The target is an Rrf2 family transcriptional regulator from Actinomycetota.

Target sequence: MVRLSTRSRYGLRALLYLSSIEDDRLVPLSQIAAAEQIPAPFLERILGRLREAGLVTARRGVAGGYRLARAPGEVTVADVVSAVEDPRPLLDCLERPDVCGRIGTCRARKAWSRLDEAIAGALAGVTLGDLLEEDVSL

Starting binder sequence: DEIRRELKEIFRILASIHRSLVRRLEAAAAAKDGSGGEARRRARRRRKYRRMIRKLSEALKLLKELIKAV

In silico complex, binder last:
Amino acid sequence: MVRLSTRSRYGLRALLYLSSIEDDRLVPLSQIAAAEQIPAPFLERILGRLREAGLVTARRGVAGGYRLARAPGEVTVADVVSAVEDPRPLLDCLERPDVCGRIGTCRARKAWSRLDEAIAGALAGVTLGDLLEEDVSL
Amino acid sequence: DEIRRELKEIFRILASIHRSLVRRLEAAAAAKDGSGGEARRRARRRRKYRRMIRKLSEALKLLKELIKAV
């Protein structure tokens, strides 16, 4: 099941901000945090996940910072979500009916499966480039 | 209910993306550049946006139904 949380929202906002920087320079964490109003410690963890996924390049030190590792048209929303979300059990309770009480009919599981497929398909088709030219309220 | 709150947050994010793609589709429809290569590129983008909008609309509809059921 696709998970979308505050991590995805902030990750997308951070990457869209980096995509808007035209001179391919490293952008300090503090600048991103201020521009997008994201708590710096939380943003640092998100950027770490994005770096591990190969979506940003990071350099340490006083002159360090972050930039996109790939062109905005090559990064899908699904890529960002996959990088920042944990495979946590909140969606497990939707697939484990005895955890969530009275859920568990075959019809209900088919509805959740259809939802999961629809979300995954939509997110895989939308890139940062698609979102960059419009004000996205994330 | 915690599950209901999580589904509503997912709905909010998908609705925002849906609105953005609708605006891009409308902007692409308004563009009048007659360049042949650019016109073909715009047509491909419009088809992509319509497809993604359809997928998002179906997801939003299902999500709304599930929020009521939970």

All structures and effects on binding here are a model's predictions, not measurements.

## Variant 1: Ile10Trp

Ile10, in the binder's first helix, packs against target Leu4. The predicted affinity class for Ile10Trp is unaltered, so the starting design remains the parent sequence. Tryptophan also reaches target Val2, Arg3, Ile119 and Leu123, but binder Leu14, Leu21 and Tyr49 lose contacts, which may cancel the gain.

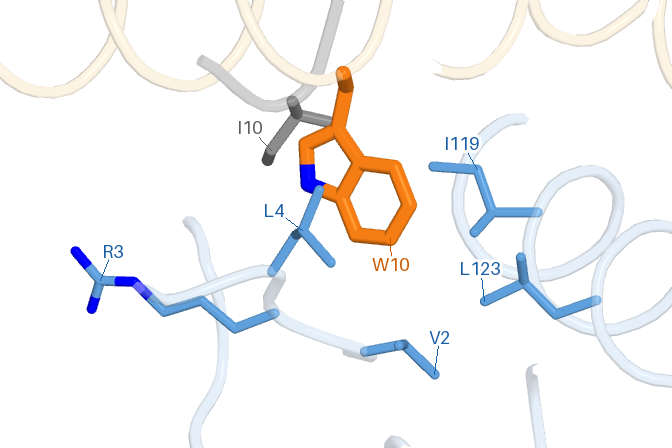
Ile10Trp with target Val2, Arg3, Leu4, Ile119 and Leu123; in close-ups the old side chain is gray, the new one orange and target residues blue. Only one of the repeated predictions is pictured each time, with dashes for its possible hydrogen bonds; the discussion ignores those that don't recur across predictions.

## Variant 2: Ile3Val

Binder Ile3, early in the first helix, has no consistent target contact. What Ile3Val produces in the model is unaltered binding, and it is not kept. Valine touches target Trp112 while binder Leu21 leaves target Val126, apparently an even trade.

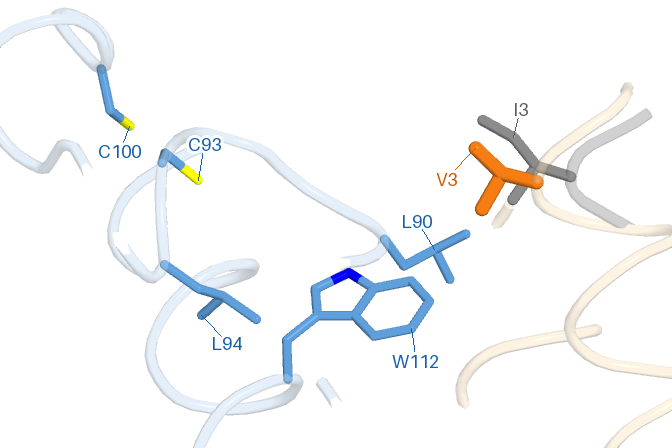
Ile3Val with target Leu90, Cys93, Leu94, Cys100 and Trp112.

## Variant 3: Glu6Asp/Arg19Ala/Arg24Ala

In the first helix, Glu6 rests on target Leu90 and Arg19 grazes target Ser137. Arg24 hydrogen-bonds to the backbone of target Asp130, lies against Glu134 and forms a salt bridge with Glu133. For this variant, predicted affinity holds steady, and the parent sequence stays. The model cannot place the variant reliably, so this is weak evidence that these side chains are dispensable.

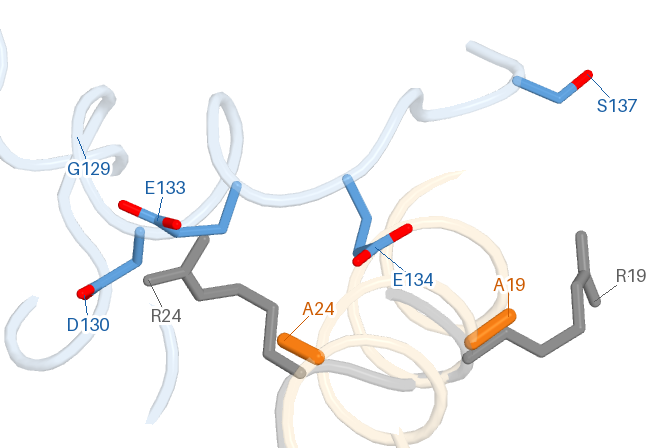
Arg24Ala and Arg19Ala with target Gly129, Asp130, Glu133, Glu134 and Ser137.

## Variant 4: Leu56Ile

Leu56, in the binder's second helix, packs against target Ala122. The computed call on Leu56Ile is neutral, and leucine stays. Isoleucine has the same size and similar hydrophobicity, but the binding geometry is too uncertain to interpret.

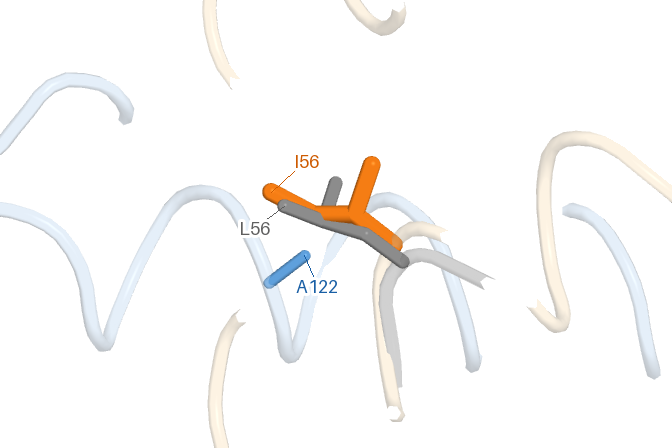
Leu56Ile with target Ala122.

## Variant 5: Leu56Phe

The same leucine, resting on target Ala122, becomes aromatic. The predicted affinity class for Leu56Phe is improved, and it enters the parent sequence.

Phenylalanine spans target Ala122 and Val126, while binder Met52 gains target Asp130 and binder Ala59 gains target Ile119. The first helix gives up some contacts, including Arg23's salt bridge to target Glu134. The larger ring probably covers this nonpolar surface more completely than leucine does.

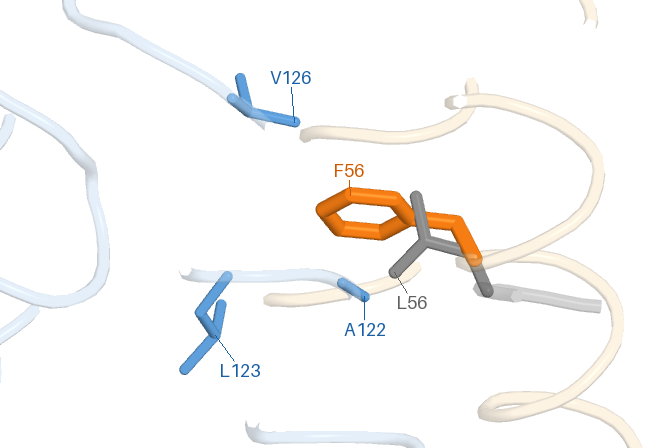
Leu56Phe with target Ala122, Leu123 and Val126.

## Variant 6: Leu66Met

Leu66, near the end of the second helix, packs against target Trp112 and Leu115. Leu66Met produces much tighter predicted binding and is carried forward. Methionine keeps both contacts and adds target Ala111, and binder Leu63 now meets target Ile119. A flexible, unbranched side chain may let this end of the helix settle more snugly.

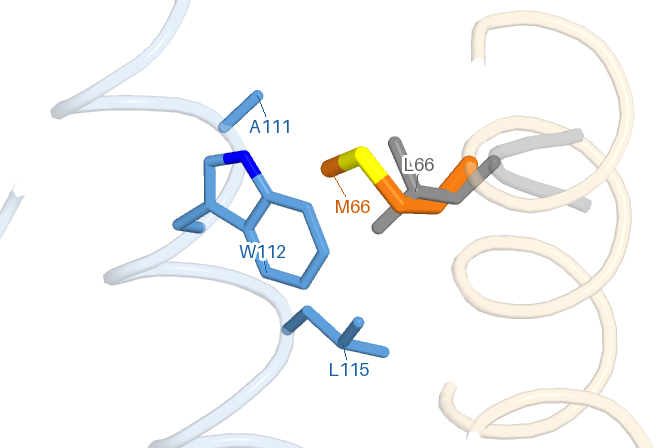
Leu66Met with target Ala111, Trp112 and Leu115.

## Variant 7: Ile10Trp/Glu38Gln/Lys55Ala

Ile10 touches target Leu4. In the second helix, Glu38 has no lasting target contact and Lys55 lies against target Ala122. For this variant, modelled affinity declines, and it is dropped.

Trp10 again spreads over the target's N-terminus, Ile119 and Leu123. Gln38 remains out of contact, and Ala55 still touches target Ala122. These contacts neither explain the decline nor single out a substitution.

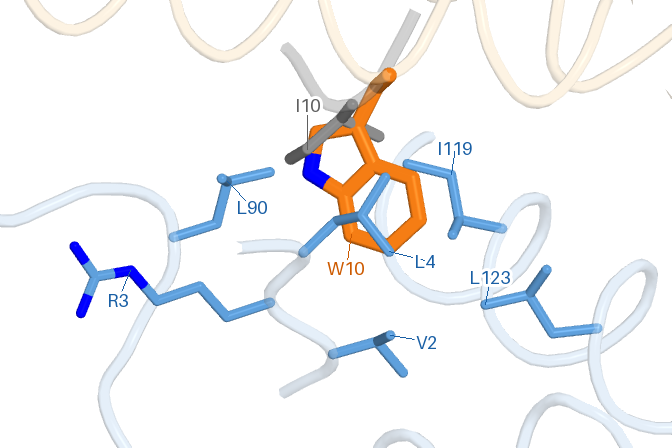
Ile10Trp with target Val2, Arg3, Leu4, Leu90, Ile119 and Leu123.

## Variant 8: Leu7Val/Tyr49Phe/Glu58Tyr

Leu7, in the first helix, packs against target Trp112. In the second, Tyr49 and Glu58 only brush target Asp130 and Arg114, respectively. The computed call is unfavorable, so the parent sequence stands.

Val7 retains its contact, Phe49 stays marginal, and Tyr58 hydrogen-bonds to target Arg114 and packs on Ala118. Binder Leu63, however, loses target Ile119. Looser hydrophobic packing could outweigh the new contacts, though the substitutions cannot be separated.

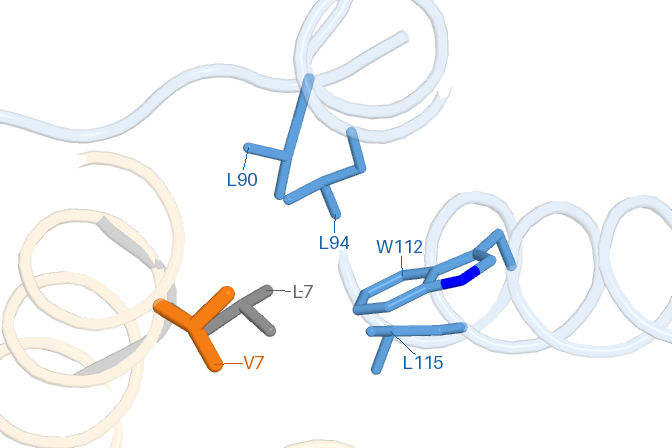
Leu7Val with target Leu90, Leu94, Trp112 and Leu115.

## Variant 9: Glu6Gln

In the current parent sequence, Glu6 forms a salt bridge with target Arg3 and packs against Leu90. The predicted affinity class for Glu6Gln is compromised, and glutamate stays. Glutamine preserves the packing but carries no charge, so the missing salt bridge is the likely cost.

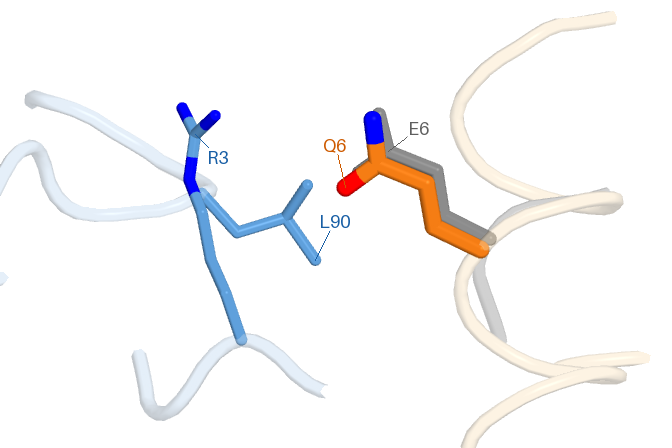
Glu6Gln with target Arg3 and Leu90.

## Variant 10: Leu14Asp/Arg24Lys/Leu62Phe

Leu14 lightly contacts target Leu4, Ile119 and Leu123. Arg24 hydrogen-bonds to the backbone of target Asp130 and lies against Glu133, while Leu62, in the second helix, packs on target Arg114 and Leu115. This combination produces much weaker predicted binding and is discarded.

No dependable bound structure emerges. A carboxylate among nonpolar residues is usually costly, making Asp14 a plausible cause, but either other substitution could contribute.

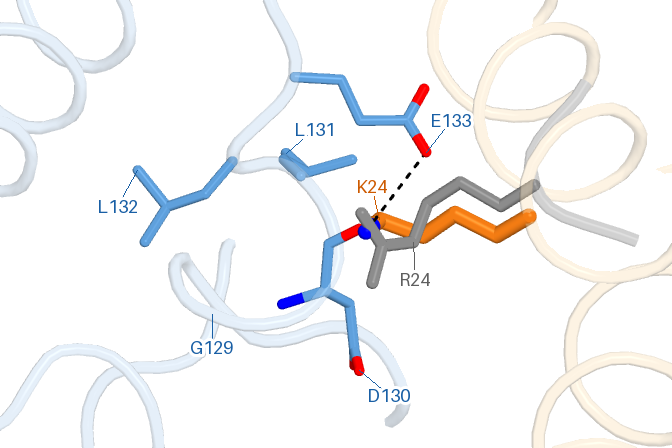
Arg24Lys with target Gly129, Asp130, Leu131, Leu132 and Glu133.

## Variant 11: Ile10Trp

Ile10 still packs against target Leu4, and is now substituted alone in the parent sequence carrying Phe56 and Met66. For Ile10Trp, predicted affinity declines sharply, and isoleucine stays.

Tryptophan contacts target Leu4, Ile119 and Leu123. Binder Ile17 gains target Val126, but binder Leu63 loses target Ile119. The bulky ring may compete with the second helix here. Because it was neutral in the starting design, its effect seems to depend on its surroundings.

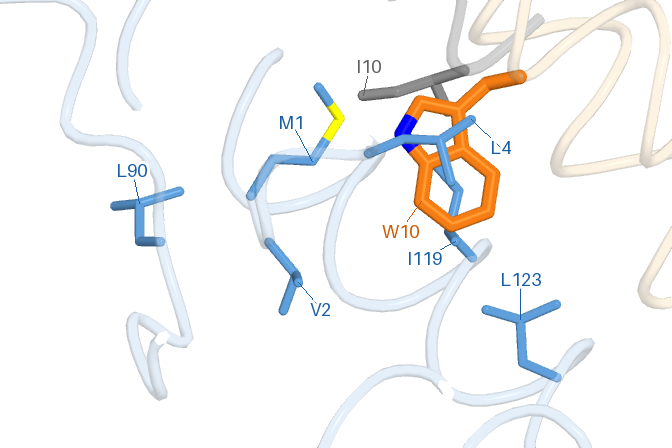
Ile10Trp with target Met1, Val2, Leu4, Leu90, Ile119 and Leu123.

## Variant 12: Leu63Val

Leu63, in the second helix, packs against target Leu115 and Ile119. The computed call on Leu63Val is neutral, and it is not adopted. The shorter valine reaches only Leu115, but binder Phe56 gains target Leu123 and binder Glu9 gains target Ser5, perhaps compensating. Losing position 63's contact with target Ile119 is therefore not always costly.

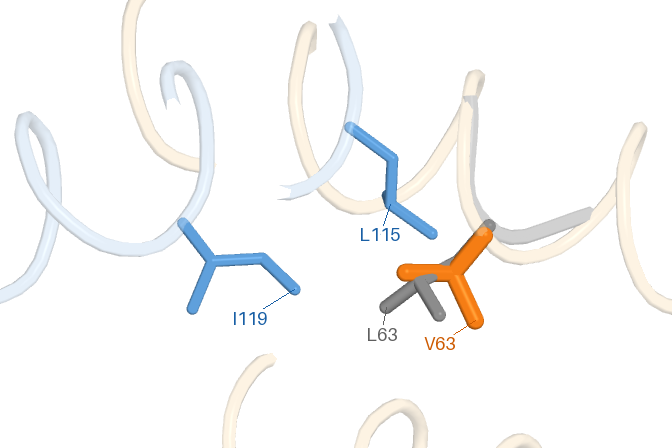
Leu63Val with target Leu115 and Ile119.

## Variant 13: Ser16Glu/Lys48Arg/Lys55Ala

Ser16, in the first helix, hydrogen-bonds to the backbone of target Ser137. In the second, Lys48 forms a salt bridge with target Asp130 and Lys55 touches target Ala122. The predicted affinity class is improved, and all three substitutions join the parent sequence.

Glu16 packs against target Leu138, Arg48 keeps the salt bridge, and Ala55 still meets target Ala122. Binder Tyr49 gains a hydrogen bond to the backbone of target Asp130, and Leu14 replaces Leu63 against target Ile119. Firmer anchoring around Asp130 may help, but credit belongs to the set.

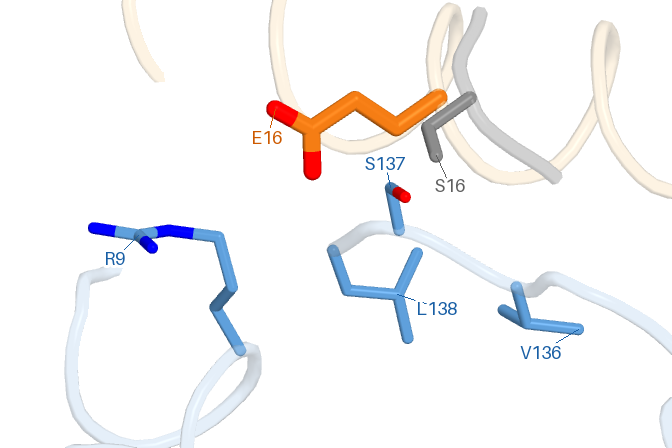
Ser16Glu with target Arg9, Val136, Ser137 and Leu138.

## Variant 14: Glu6Asp/Ser20Met/Phe56Leu

Glu6 pairs with target Arg3 and touches Leu90, and Ser20, in the first helix, contacts target Val136. Phe56 covers target Ala122, Leu123 and Val126. These substitutions produce much weaker modelled binding and are rejected.

The shorter Asp6 loses steady contact, Met20 meets target Leu131, and Leu56 retains only target Ala122. Binder Tyr49 also loses its backbone hydrogen bond to the target. Despite new contacts elsewhere, the losses at positions 6 and 56 probably matter, in line with the earlier single substitutions there.

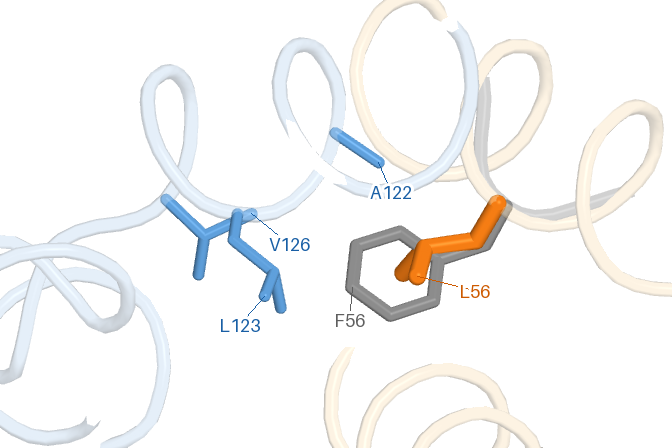
Phe56Leu with target Ala122, Leu123 and Val126.

## Variant 15: Ile17Tyr/Ala59Leu/Met66Leu

Ile17, in the first helix, skims target Leu12, Val77, Leu131 and Leu138. In the second, Ala59 sits against target Ala118 and Ile119, and Met66 against target Ala111, Trp112 and Leu115. For this variant, predicted affinity falls steeply, and the parent sequence is retained.

The model finds no convincing arrangement of the complex. Met66Leu undoes an earlier large gain, and the bigger residues at 17 and 59 might add crowding.

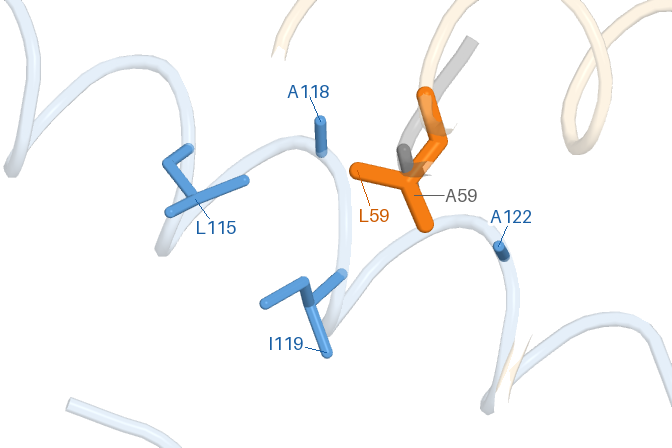
Ala59Leu with target Leu115, Ala118, Ile119 and Ala122.

## Variant 16: Glu6Gln

With Glu16, Arg48 and Ala55 in place, binder Glu6 still pairs with target Arg3 and touches Leu90. The computed call on Glu6Gln is unfavorable, and it is set aside. Glutamine again keeps only the Leu90 contact, supporting a role for the charge pair.

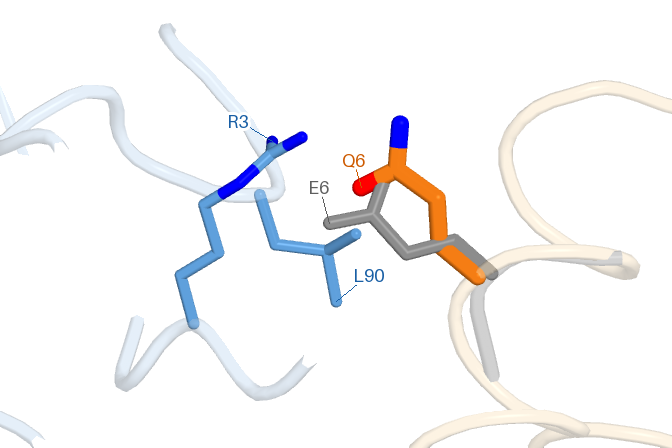
Glu6Gln with target Arg3 and Leu90.

## Variant 17: Glu9Ala/Ile10Trp/Ile13Phe

All three positions in the first helix face the target's N-terminal stretch: Glu9 grazes its Leu4, Ser5 and Thr6, Ile10 packs on its Leu4, and Ile13 on its Leu4 and Ser5. The predicted affinity class is improved, and this becomes the parent sequence.

Trp10 packs against target Met1, Val2, Leu4, Ile119 and Leu123 and hydrogen-bonds to the backbone of Val2. Phe13 reaches target Leu4, Ser8, Leu12, Val77 and Val81. Ala9 is barely in contact, and binder Leu14 gives up its packing on the target. The rings appear to fill a broad hydrophobic surface together. Tryptophan alone never helped, so its neighbors may accommodate it or supply the gain themselves.

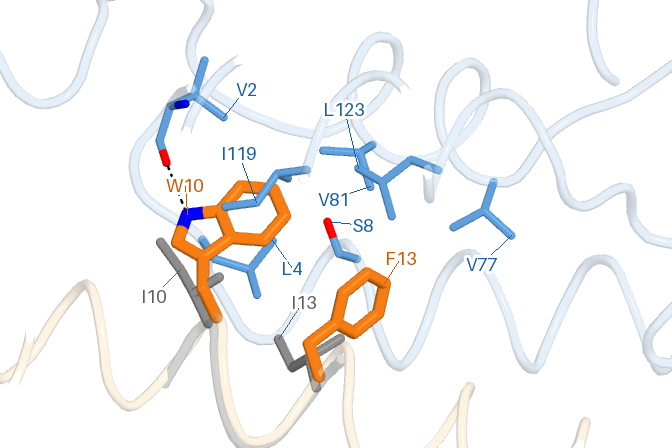
Ile13Phe and Ile10Trp with target Val2, Leu4, Ser8, Val77, Val81, Ile119 and Leu123.

## Variant 18: Glu6Gln/Ala29Gln/Ser35Gly

Glu6 now packs against target Arg3 and Leu90 without a salt bridge. Ala29, in the first helix, and Ser35, in the loop, make no steady target contact. The combination leaves predicted binding unaltered and is not kept. Gln6 preserves the packing, adds target Leu4 and hydrogen-bonds to its backbone, while binder Gln29 and Gly35 stay out of contact.

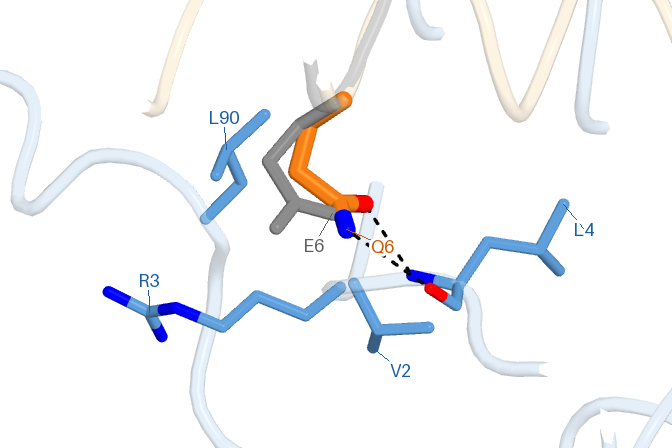
Glu6Gln with target Val2, Arg3, Leu4 and Leu90.

## Variant 19: Glu6Gln

Glu6, lying against target Arg3 and Leu90, is substituted alone. For Glu6Gln, predicted affinity holds steady, and the parent sequence stands.

Glutamine retains both contacts and hydrogen-bonds to the backbone of target Leu4. Binder Arg45 gains a salt bridge with target Glu133, while binder Arg24 loses a hydrogen bond to target Leu132. The charge at position 6 seems to matter only when it pairs with target Arg3.

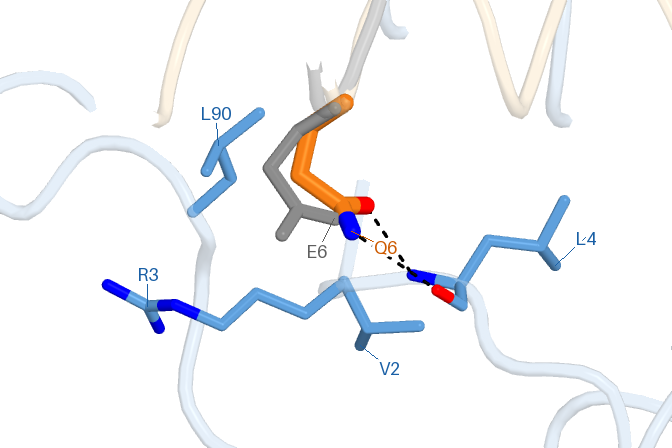
Glu6Gln with target Val2, Arg3, Leu4 and Leu90.

## Final design and target preferences

The best design is variant 17, carrying Glu9Ala/Ile10Trp/Ile13Phe/Ser16Glu/Lys48Arg/Lys55Ala/Leu56Phe/Leu66Met. It is predicted to bind far better than the starting design, with a confidently modelled interface.

Final binder sequence: DEIRRELKAWFRFLAEIHRSLVRRLEAAAAAKDGSGGEARRRARRRRRYRRMIRAFSEALKLLKEMIKAV

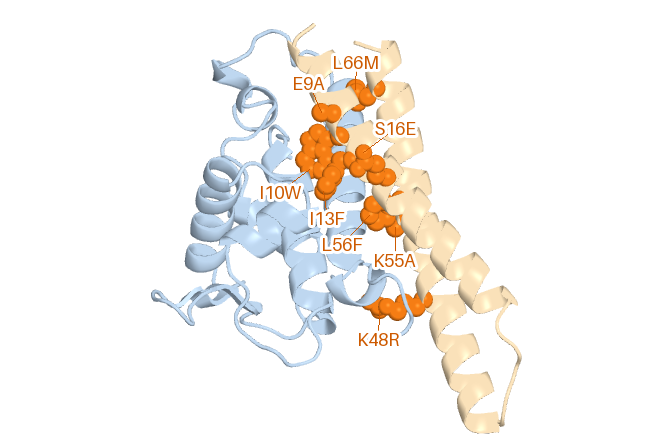
The final complex, with the target pale blue, the binder pale orange and side chains that differ from the start as orange spheres.

The predictions favor close hydrophobic packing along the target helix running from Ala111 to Gly125 and onto Val126. The clearest support is for binder Met66 against target Ala111, Trp112 and Leu115, and binder Phe56 over target Ala122 and Val126. Between them, a small Ala59 and aliphatic residues at 62 and 63 complete the binder's face.

On the first helix, they favor Trp10 together with Phe13 and Ala9, covering target Leu4 and nearby nonpolar residues, with binder Ile3 and Leu7 against target Trp112. Polar contacts sit at the edges: binder Arg24, Arg48 and Tyr49 gather around target Asp130, and binder Glu2 pairs with target Arg3 in the final model.

The predictions argue against adding Trp10 alone, returning to leucine at 56 or 66, and neutralizing Glu6 while it forms a salt bridge. A charge at 14 and extra bulk at 17 or 59 also look risky, though these appear only in combinations whose structures are uncertain.